A tyrosine in a loop of the target, a putative mTERF-family transcription regulator from Rosa, lay at the heart of the site, where the starting nanobody met it with both CDR1 and CDR3. All structures and outcomes described here were computed by a structure prediction model, not measured, and real binding may differ.

Target sequence: MKTLEIPEHKVPYFISNYYMFNPKVLSNVPHNTLILRAQQVPEASFPLWVCSHLLALSFDSEKVKTNVEKVISMGFDPSSTTFMKALYVVSVTNAAKWKHKMEFYEKWGWTEDDVLLAFRKNPMFMSFSVKNISAKMDFLLNKMGCQPSDLAARPDILTYSLEKQIIPRCSVIRFLQLKGLIVKEDLYIISIVHKNEKWFLERFVIKYEEQAPELQSILQGKMGLGEFGLGFDESG

Starting nanobody: QVQLVESGGGLVQVGGSLRLSCVVSGSIEDVEKTGWYRQAPGKRREMVADIYSDGGTYYAGSVKGRFTISRDNAKKTSYLQMNNVKPEDTGVYYCRLVDFYFYWGQGTQVTVSS

The two are predicted to dock like this:
Amino acid sequence: MKTLEIPEHKVPYFISNYYMFNPKVLSNVPHNTLILRAQQVPEASFPLWVCSHLLALSFDSEKVKTNVEKVISMGFDPSSTTFMKALYVVSVTNAAKWKHKMEFYEKWGWTEDDVLLAFRKNPMFMSFSVKNISAKMDFLLNKMGCQPSDLAARPDILTYSLEKQIIPRCSVIRFLQLKGLIVKEDLYIISIVHKNEKWFLERFVIKYEEQAPELQSILQGKMGLGEFGLGFDESG
Amino acid sequence: QVQLVESGGGLVQVGGSLRLSCVVSGSIEDVEKTGWYRQAPGKRREMVADIYSDGGTYYAGSVKGRFTISRDNAKKTSYLQMNNVKPEDTGVYYCRLVDFYFYWGQGTQVTVSS
């Protein structure tokens, strides 16, 4: 029986995760890594994946084999960085819950293909509650006018905090539009929310700081558009 | 600075084929997607097809299976292959490019004759 080999520099991460799990649950892990090897998961990846996604390997071997086959059938390459995230989501999402999620996303205008495409890009959005995702979908699609396919192309956005990233950035944009400093129809909100913080600050906060000193407070969530008699429900 | 120029429009018979091209010139950061929109006489401009930076494609229901969008990044060109055209495909076709701004072309006329 092959033992799990952990690179020395990853030993602290493995030990930390190991103490979080009952040793009885972890007894399945060595056998289940053989299933991953049979699917050509890179050997160098195993210790990192075990440290990060151990729960997916804690089930009995037949269930793990079934879940691996399912993830591969969805189009995941076992060598990809997203494979273990997909295996985790599939492992913790039973068939009934999965069907419920599919119907939920179809309600918001995603086809089955859209859901699968988004899942292949970032599986983790499927682990969020429908209540959490509903709030983000309503805001982005109904308040900000994004298209459903745009979100499917950038599913990472659904993993961002609505209150700490999505709303603050959109509030900055709306404030600038109402001040007449930028033109409403020239901006693709998906990019605005997705780009890194330095990119956003340079283009929309620092650039307009003298004309709109409120922007830092709006972005930090210390000040809302309601304090200026503005909101996201206004028609343009 | 950024300009989109459509070409390839014209008269085509019902059931025929036509290929539209959209050449992008100027400086652009990161392209998120490119697409084709159309406007029939007396109607609103509607999405026809989009292709995202990762190659994902989306089509309006009325053209799915008949039209194909593609892109050649080396030539900075987007293509719309229109097969089995119908009279309702008549209209002005606009190229659109998106980074964090929207950019539109001037349009090219497509007329489907019976």

That tyrosine was the target's Y188. The site also included a largely hydrophobic patch formed by I192, W199 and F204, and charged residues such as D150, R154 and R203. Each substitution was made on the best design so far and compared with it.

## Design 1: Y101L

The binder's Y101, in CDR3, rested against target residues D186 and L187. Its replacement by leucine was predicted to be tolerated, with no clear gain, so the starting design was kept. Leucine touched only D186. Elsewhere, binder K64 gained a salt bridge to target D113, and binder D99 lost its backbone hydrogen bond to target S191. The aromatic ring appeared dispensable.

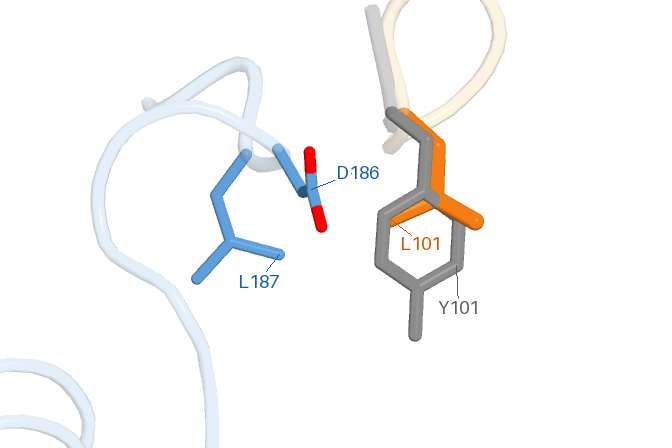
Y101L beside target D186 and L187, with the old side chain in gray, the new one in orange and target residues in blue. Each close-up shows one of several predicted models, with close polar atoms joined by dashes; the text counts only contacts that most of the models share.

## Design 2: D99Y

Tyrosine replaced D99, the CDR3 residue that made the backbone hydrogen bond to target S191. This design came out far behind in the prediction, and the model could not place the nanobody with confidence. A bulky ring may have disturbed the shape of the loop, but there were no reliable contacts to examine.

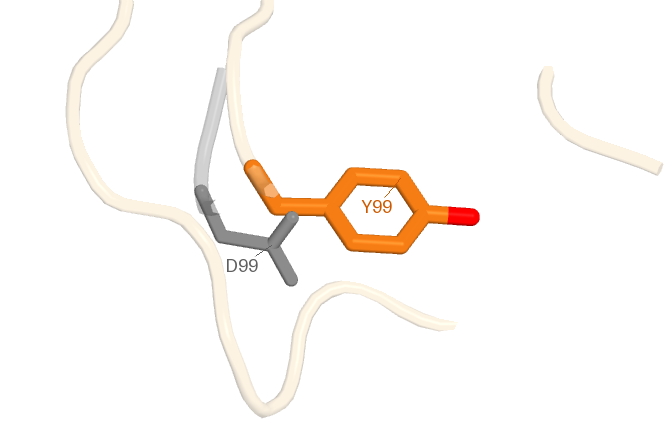
The D99Y substitution, with no target residue near enough to be drawn.

## Design 3: F100Y

In CDR3, F100 lay against target I192, W199, R203 and F204, while its backbone hydrogen-bonded to that of Y188. Adding a hydroxyl to make tyrosine was predicted to be advantageous, and F100Y was carried forward. Y100 preserved all these contacts and also reached target L187. No new hydrogen bond appeared, so the benefit probably came from a fuller fit against the patch.

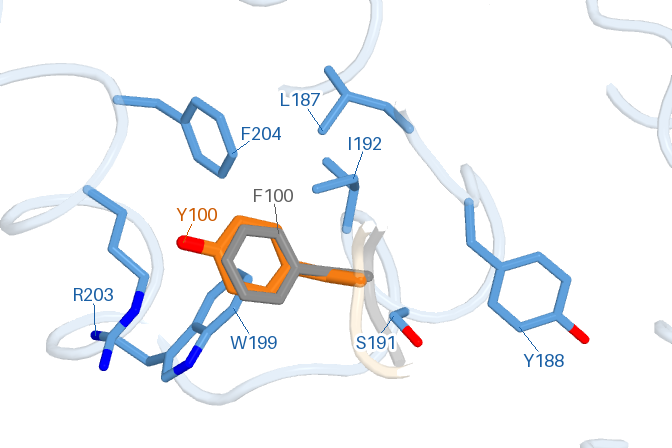
F100Y among target L187, Y188, I192, W199, R203 and F204.

## Design 4: D99G

Binder D99, still making its backbone hydrogen bond to target S191, was changed to glycine. The substitution was predicted to be severely damaging, and no dependable binding arrangement emerged. Since both enlarging and removing the side chain had fared badly, aspartate may have helped hold CDR3 in shape. The S191 bond was a poor explanation, because design 1 had lost it without apparent cost.

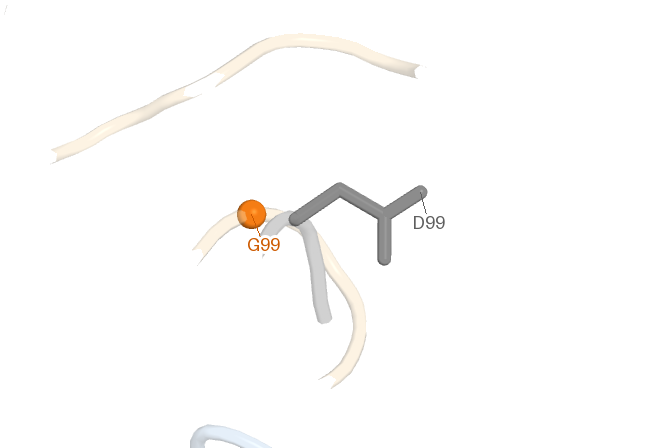
The D99G substitution, with no target residue within drawing range.

## Design 5: E32Y

E32 in CDR1 formed a salt bridge with target R154, hydrogen-bonded to S191 and leaned on Y188. With tyrosine in its place, the design fell far behind in the prediction.

The ring lay against target A153, R154 and Y188 and hydrogen-bonded to the A153 backbone, but the salt bridge and S191 bond were gone. Other contacts changed too: target D150 lost its hydrogen bond with binder Y52 and gained a salt bridge with binder R96. The new contacts apparently could not make up for the carboxylate.

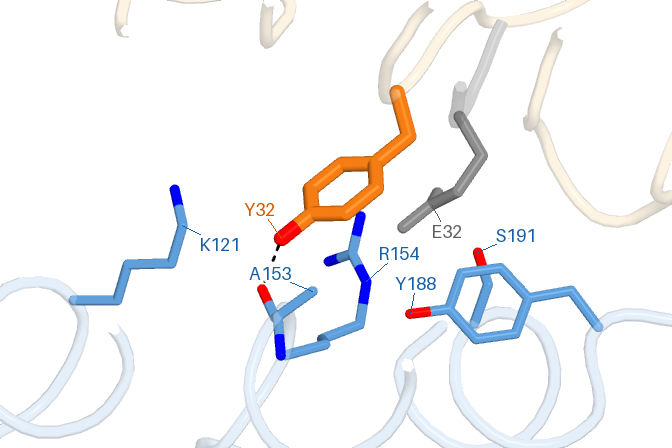
E32Y with target K121, A153, R154, Y188 and S191.

## Design 6: Y52K

Lysine replaced Y52 in CDR2, which had hydrogen-bonded to target D150 and covered A153. The change was predicted to be damaging. Although opposite in charge to D150, the lysine found no lasting partner. Binder D54 also lost its salt bridge to target K121, and binder Y58 its packing against S149, suggesting that the rigid ring had helped seat the rest of CDR2.

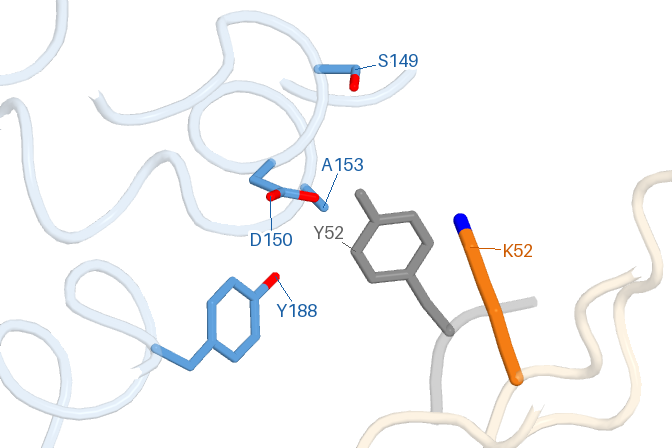
Y52K near target S149, D150, A153 and Y188.

## Design 7: K33I

K33 in CDR1 formed a salt bridge with target D150 and lay along Y188. Substituting isoleucine put the design far behind in the prediction. I33 made no consistent contact with the target, and the nanobody shifted, losing the packing of its E32 against Y188 and the hydrogen bond from its Y52 to D150, though it gained contacts elsewhere. Lysine probably suited this spot because its long chain could touch the ring while carrying a positive charge to the aspartate.

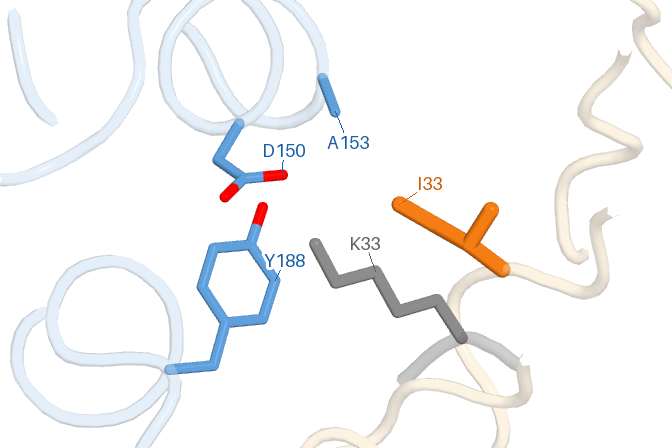
K33I with target D150, A153 and Y188.

## Design 8: Y58N

Y58 in CDR2, then resting on target S149, was changed to asparagine. The design came out about level in the prediction and was not kept. N58 hydrogen-bonded to the same serine, so a polar contact seemed a fair exchange for the ring's packing.

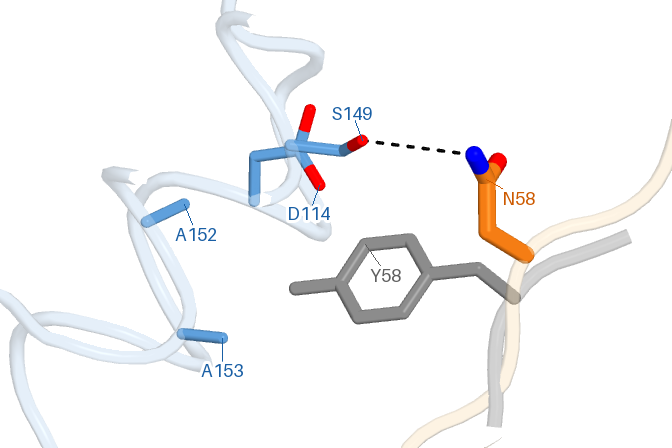
Y58N beside target D114, S149, A152 and A153.

## Design 9: E32K

Lysine reversed the charge of binder E32, the partner of target R154, Y188 and S191. This was predicted to be highly damaging, and the model no longer settled on a trustworthy complex. Repulsion between the lysine and R154 was a plausible cause, on top of the loss of the carboxylate.

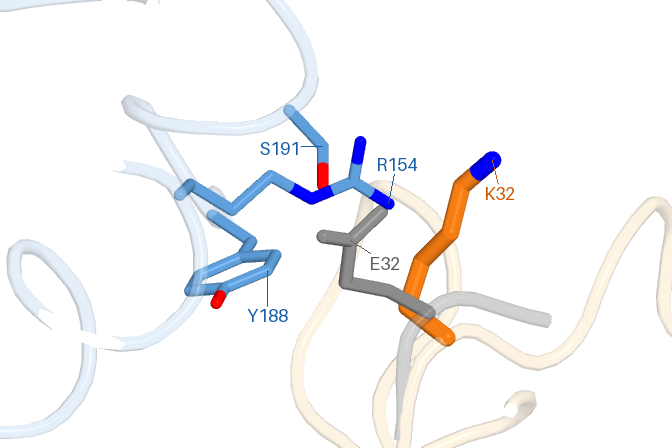
E32K with target R154, Y188 and S191.

## Design 10: Y100E

Binder Y100, which touched target L187, I192, W199, R203 and F204, was replaced by glutamate. The design came out behind in the prediction. E100 kept the backbone bond to Y188, still touched W199 and F204, and formed a salt bridge with R203, but it lost L187 and I192. CDR2 gained contacts with target R154 and A153, while binder E32 lost its bond to S191. Covering the hydrophobic patch with a ring seemed worth more than pairing with the arginine.

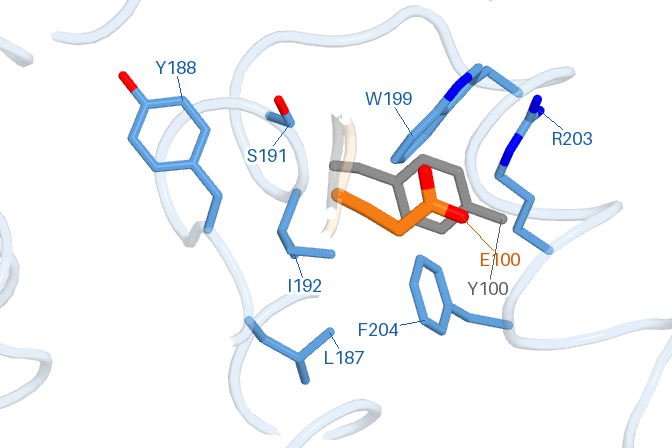
Y100E among target L187, Y188, I192, W199, R203 and F204.

## Design 11: Y101P

Proline was introduced at binder Y101, which lay against target D186 and L187. The prediction placed this design far behind, with no reliable position for the nanobody. The flanking binder residues, Y100 and F102, had both formed backbone hydrogen bonds with the target's backbone. Proline restricts the main chain and lacks an amide hydrogen, so it may have prevented the conformation needed for that pairing.

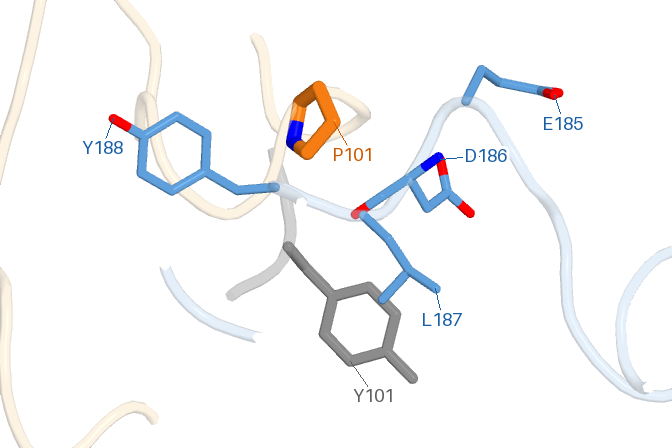
Y101P laid onto the earlier design's pose, beside target E185, D186, L187 and Y188.

## Design 12: Y101R

The same Y101, with its contacts to target D186 and L187, was next changed to arginine. This design came out ahead in the prediction and became the best design so far, carrying F100Y+Y101R. R101 only grazed those residues, so the contacts did not explain the gain. Longer-range attraction to the target's acidic E185 and D186 was possible, but the arginine formed no salt bridge.

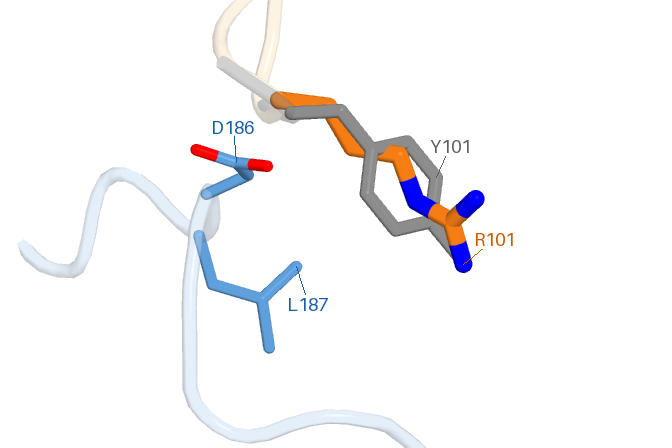
Y101R beside target D186 and L187.

## Design 13: F102L

F102 in CDR3 nestled against target D186, L187 and Y188 and shared a backbone hydrogen bond with D186. Leucine was predicted to be tolerated here, but brought no clear benefit and was not adopted. It retained all those contacts, although binder D30 lost its salt bridge to target K195. An aliphatic side chain evidently could do much the same job as the ring.

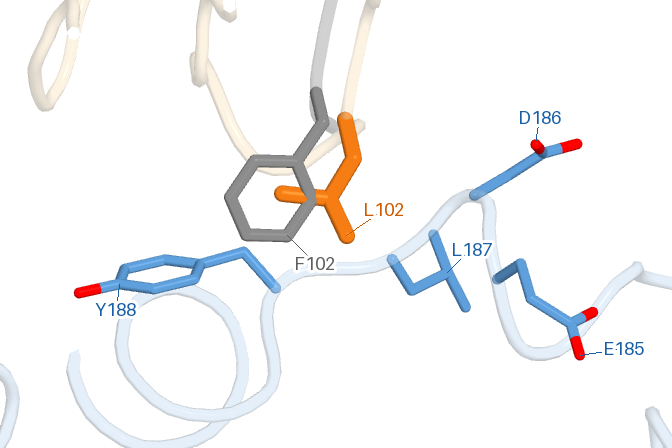
F102L with target E185, D186, L187 and Y188.

## Design 14: E32P

Proline replaced binder E32, which still engaged target R154, Y188 and S191. The substitution was predicted to be damaging. P32 touched only Y188, and binder F102 lost its backbone bond to target D186. Tyrosine, lysine and proline had now all fared worse than glutamate, pointing to the missing carboxylate as the common cause.

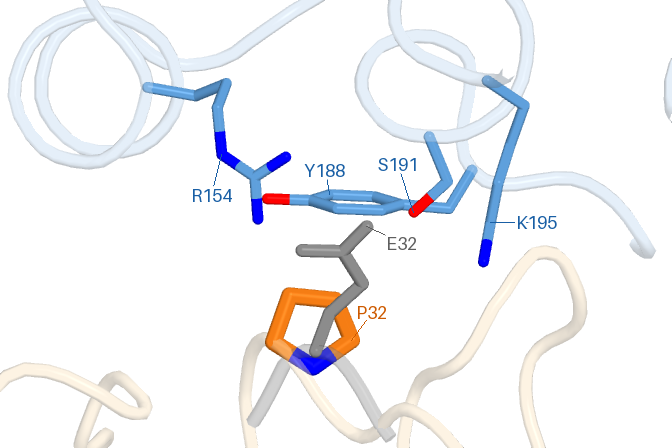
E32P near target R154, Y188, S191 and K195.

## Design 15: R101W

Binder R101, in only glancing contact with target D186 and L187, was changed to tryptophan. The design finished behind in the prediction. W101 pressed against target I182 and L187, but binder Y100 lost its own contact with L187. The large ring may have gained its packing at its neighbor's expense.

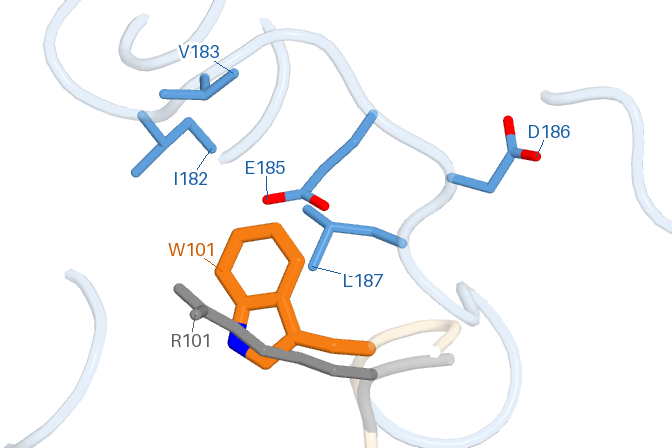
R101W with target I182, V183, E185, D186 and L187.

## Design 16: D54A

D54 in CDR2 formed a salt bridge with target K121. Shortening it to alanine was predicted to be advantageous, and the substitution was kept. A54 sat against K121 and A153. Salt bridges can contribute little once the cost of stripping water from their charges is paid, so a methyl group may have offered a cheaper contact.

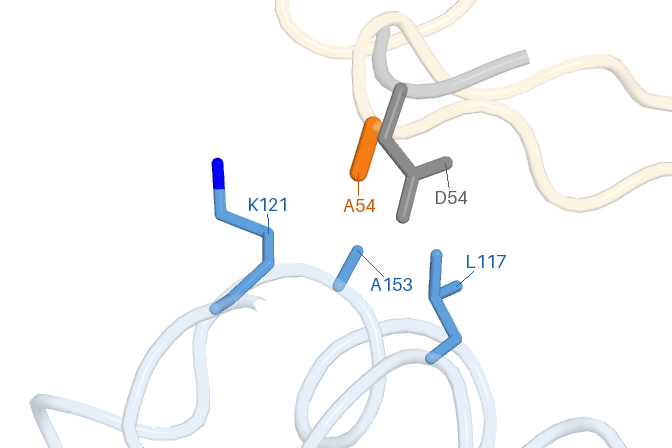
D54A beside target L117, K121 and A153, with the old binder laid onto the new pose.

## The final design

The best design overall was D54A+F100Y+Y101R. It came out far ahead of the starting nanobody in the prediction, and its interface was modeled with confidence.

Final sequence: QVQLVESGGGLVQVGGSLRLSCVVSGSIEDVEKTGWYRQAPGKRREMVADIYSAGGTYYAGSVKGRFTISRDNAKKTSYLQMNNVKPEDTGVYYCRLVDYRFYWGQGTQVTVSS

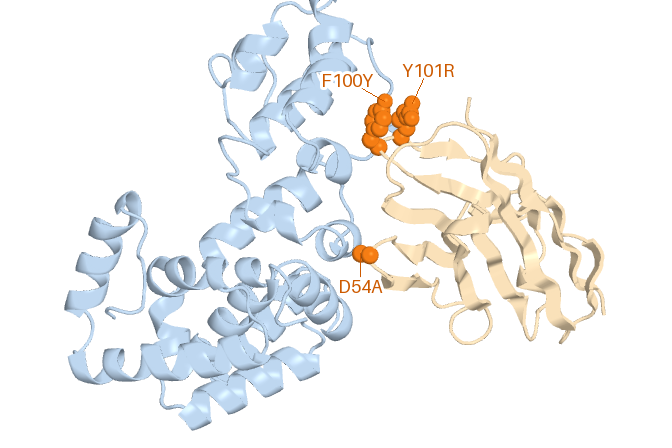
The whole final complex, with the target in pale blue, the binder in pale orange and the side chains of D54A+F100Y+Y101R as orange spheres.

## What the predictions favored

The predictions favored a binder that surrounded target Y188 with charged residues from CDR1 and hydrophobic ones from CDR3. In CDR1, that meant glutamate at 32 for target R154 and S191, and lysine at 33 for target D150. In CDR3, it meant an aromatic ring at 100, preferably tyrosine, on the hydrophobic patch, and phenylalanine or leucine at 102, with both positions hydrogen-bonding to the target's backbone. Aspartate was favored at 99, although it made no target contact in the final model.

Around this core, the preferred binder residues were tyrosine at 52, alanine at 54 and arginine at 101, while 58 accepted tyrosine or asparagine. Binder E29, D30 and V98 also contacted the target but were never varied. The changes to avoid, by these predictions, were removing or reversing the charge at 32, replacing K33 with a short hydrophobic residue, trading the rings at 52 or 100 for charged side chains, putting glycine or tyrosine at 99, and putting proline or tryptophan at 101.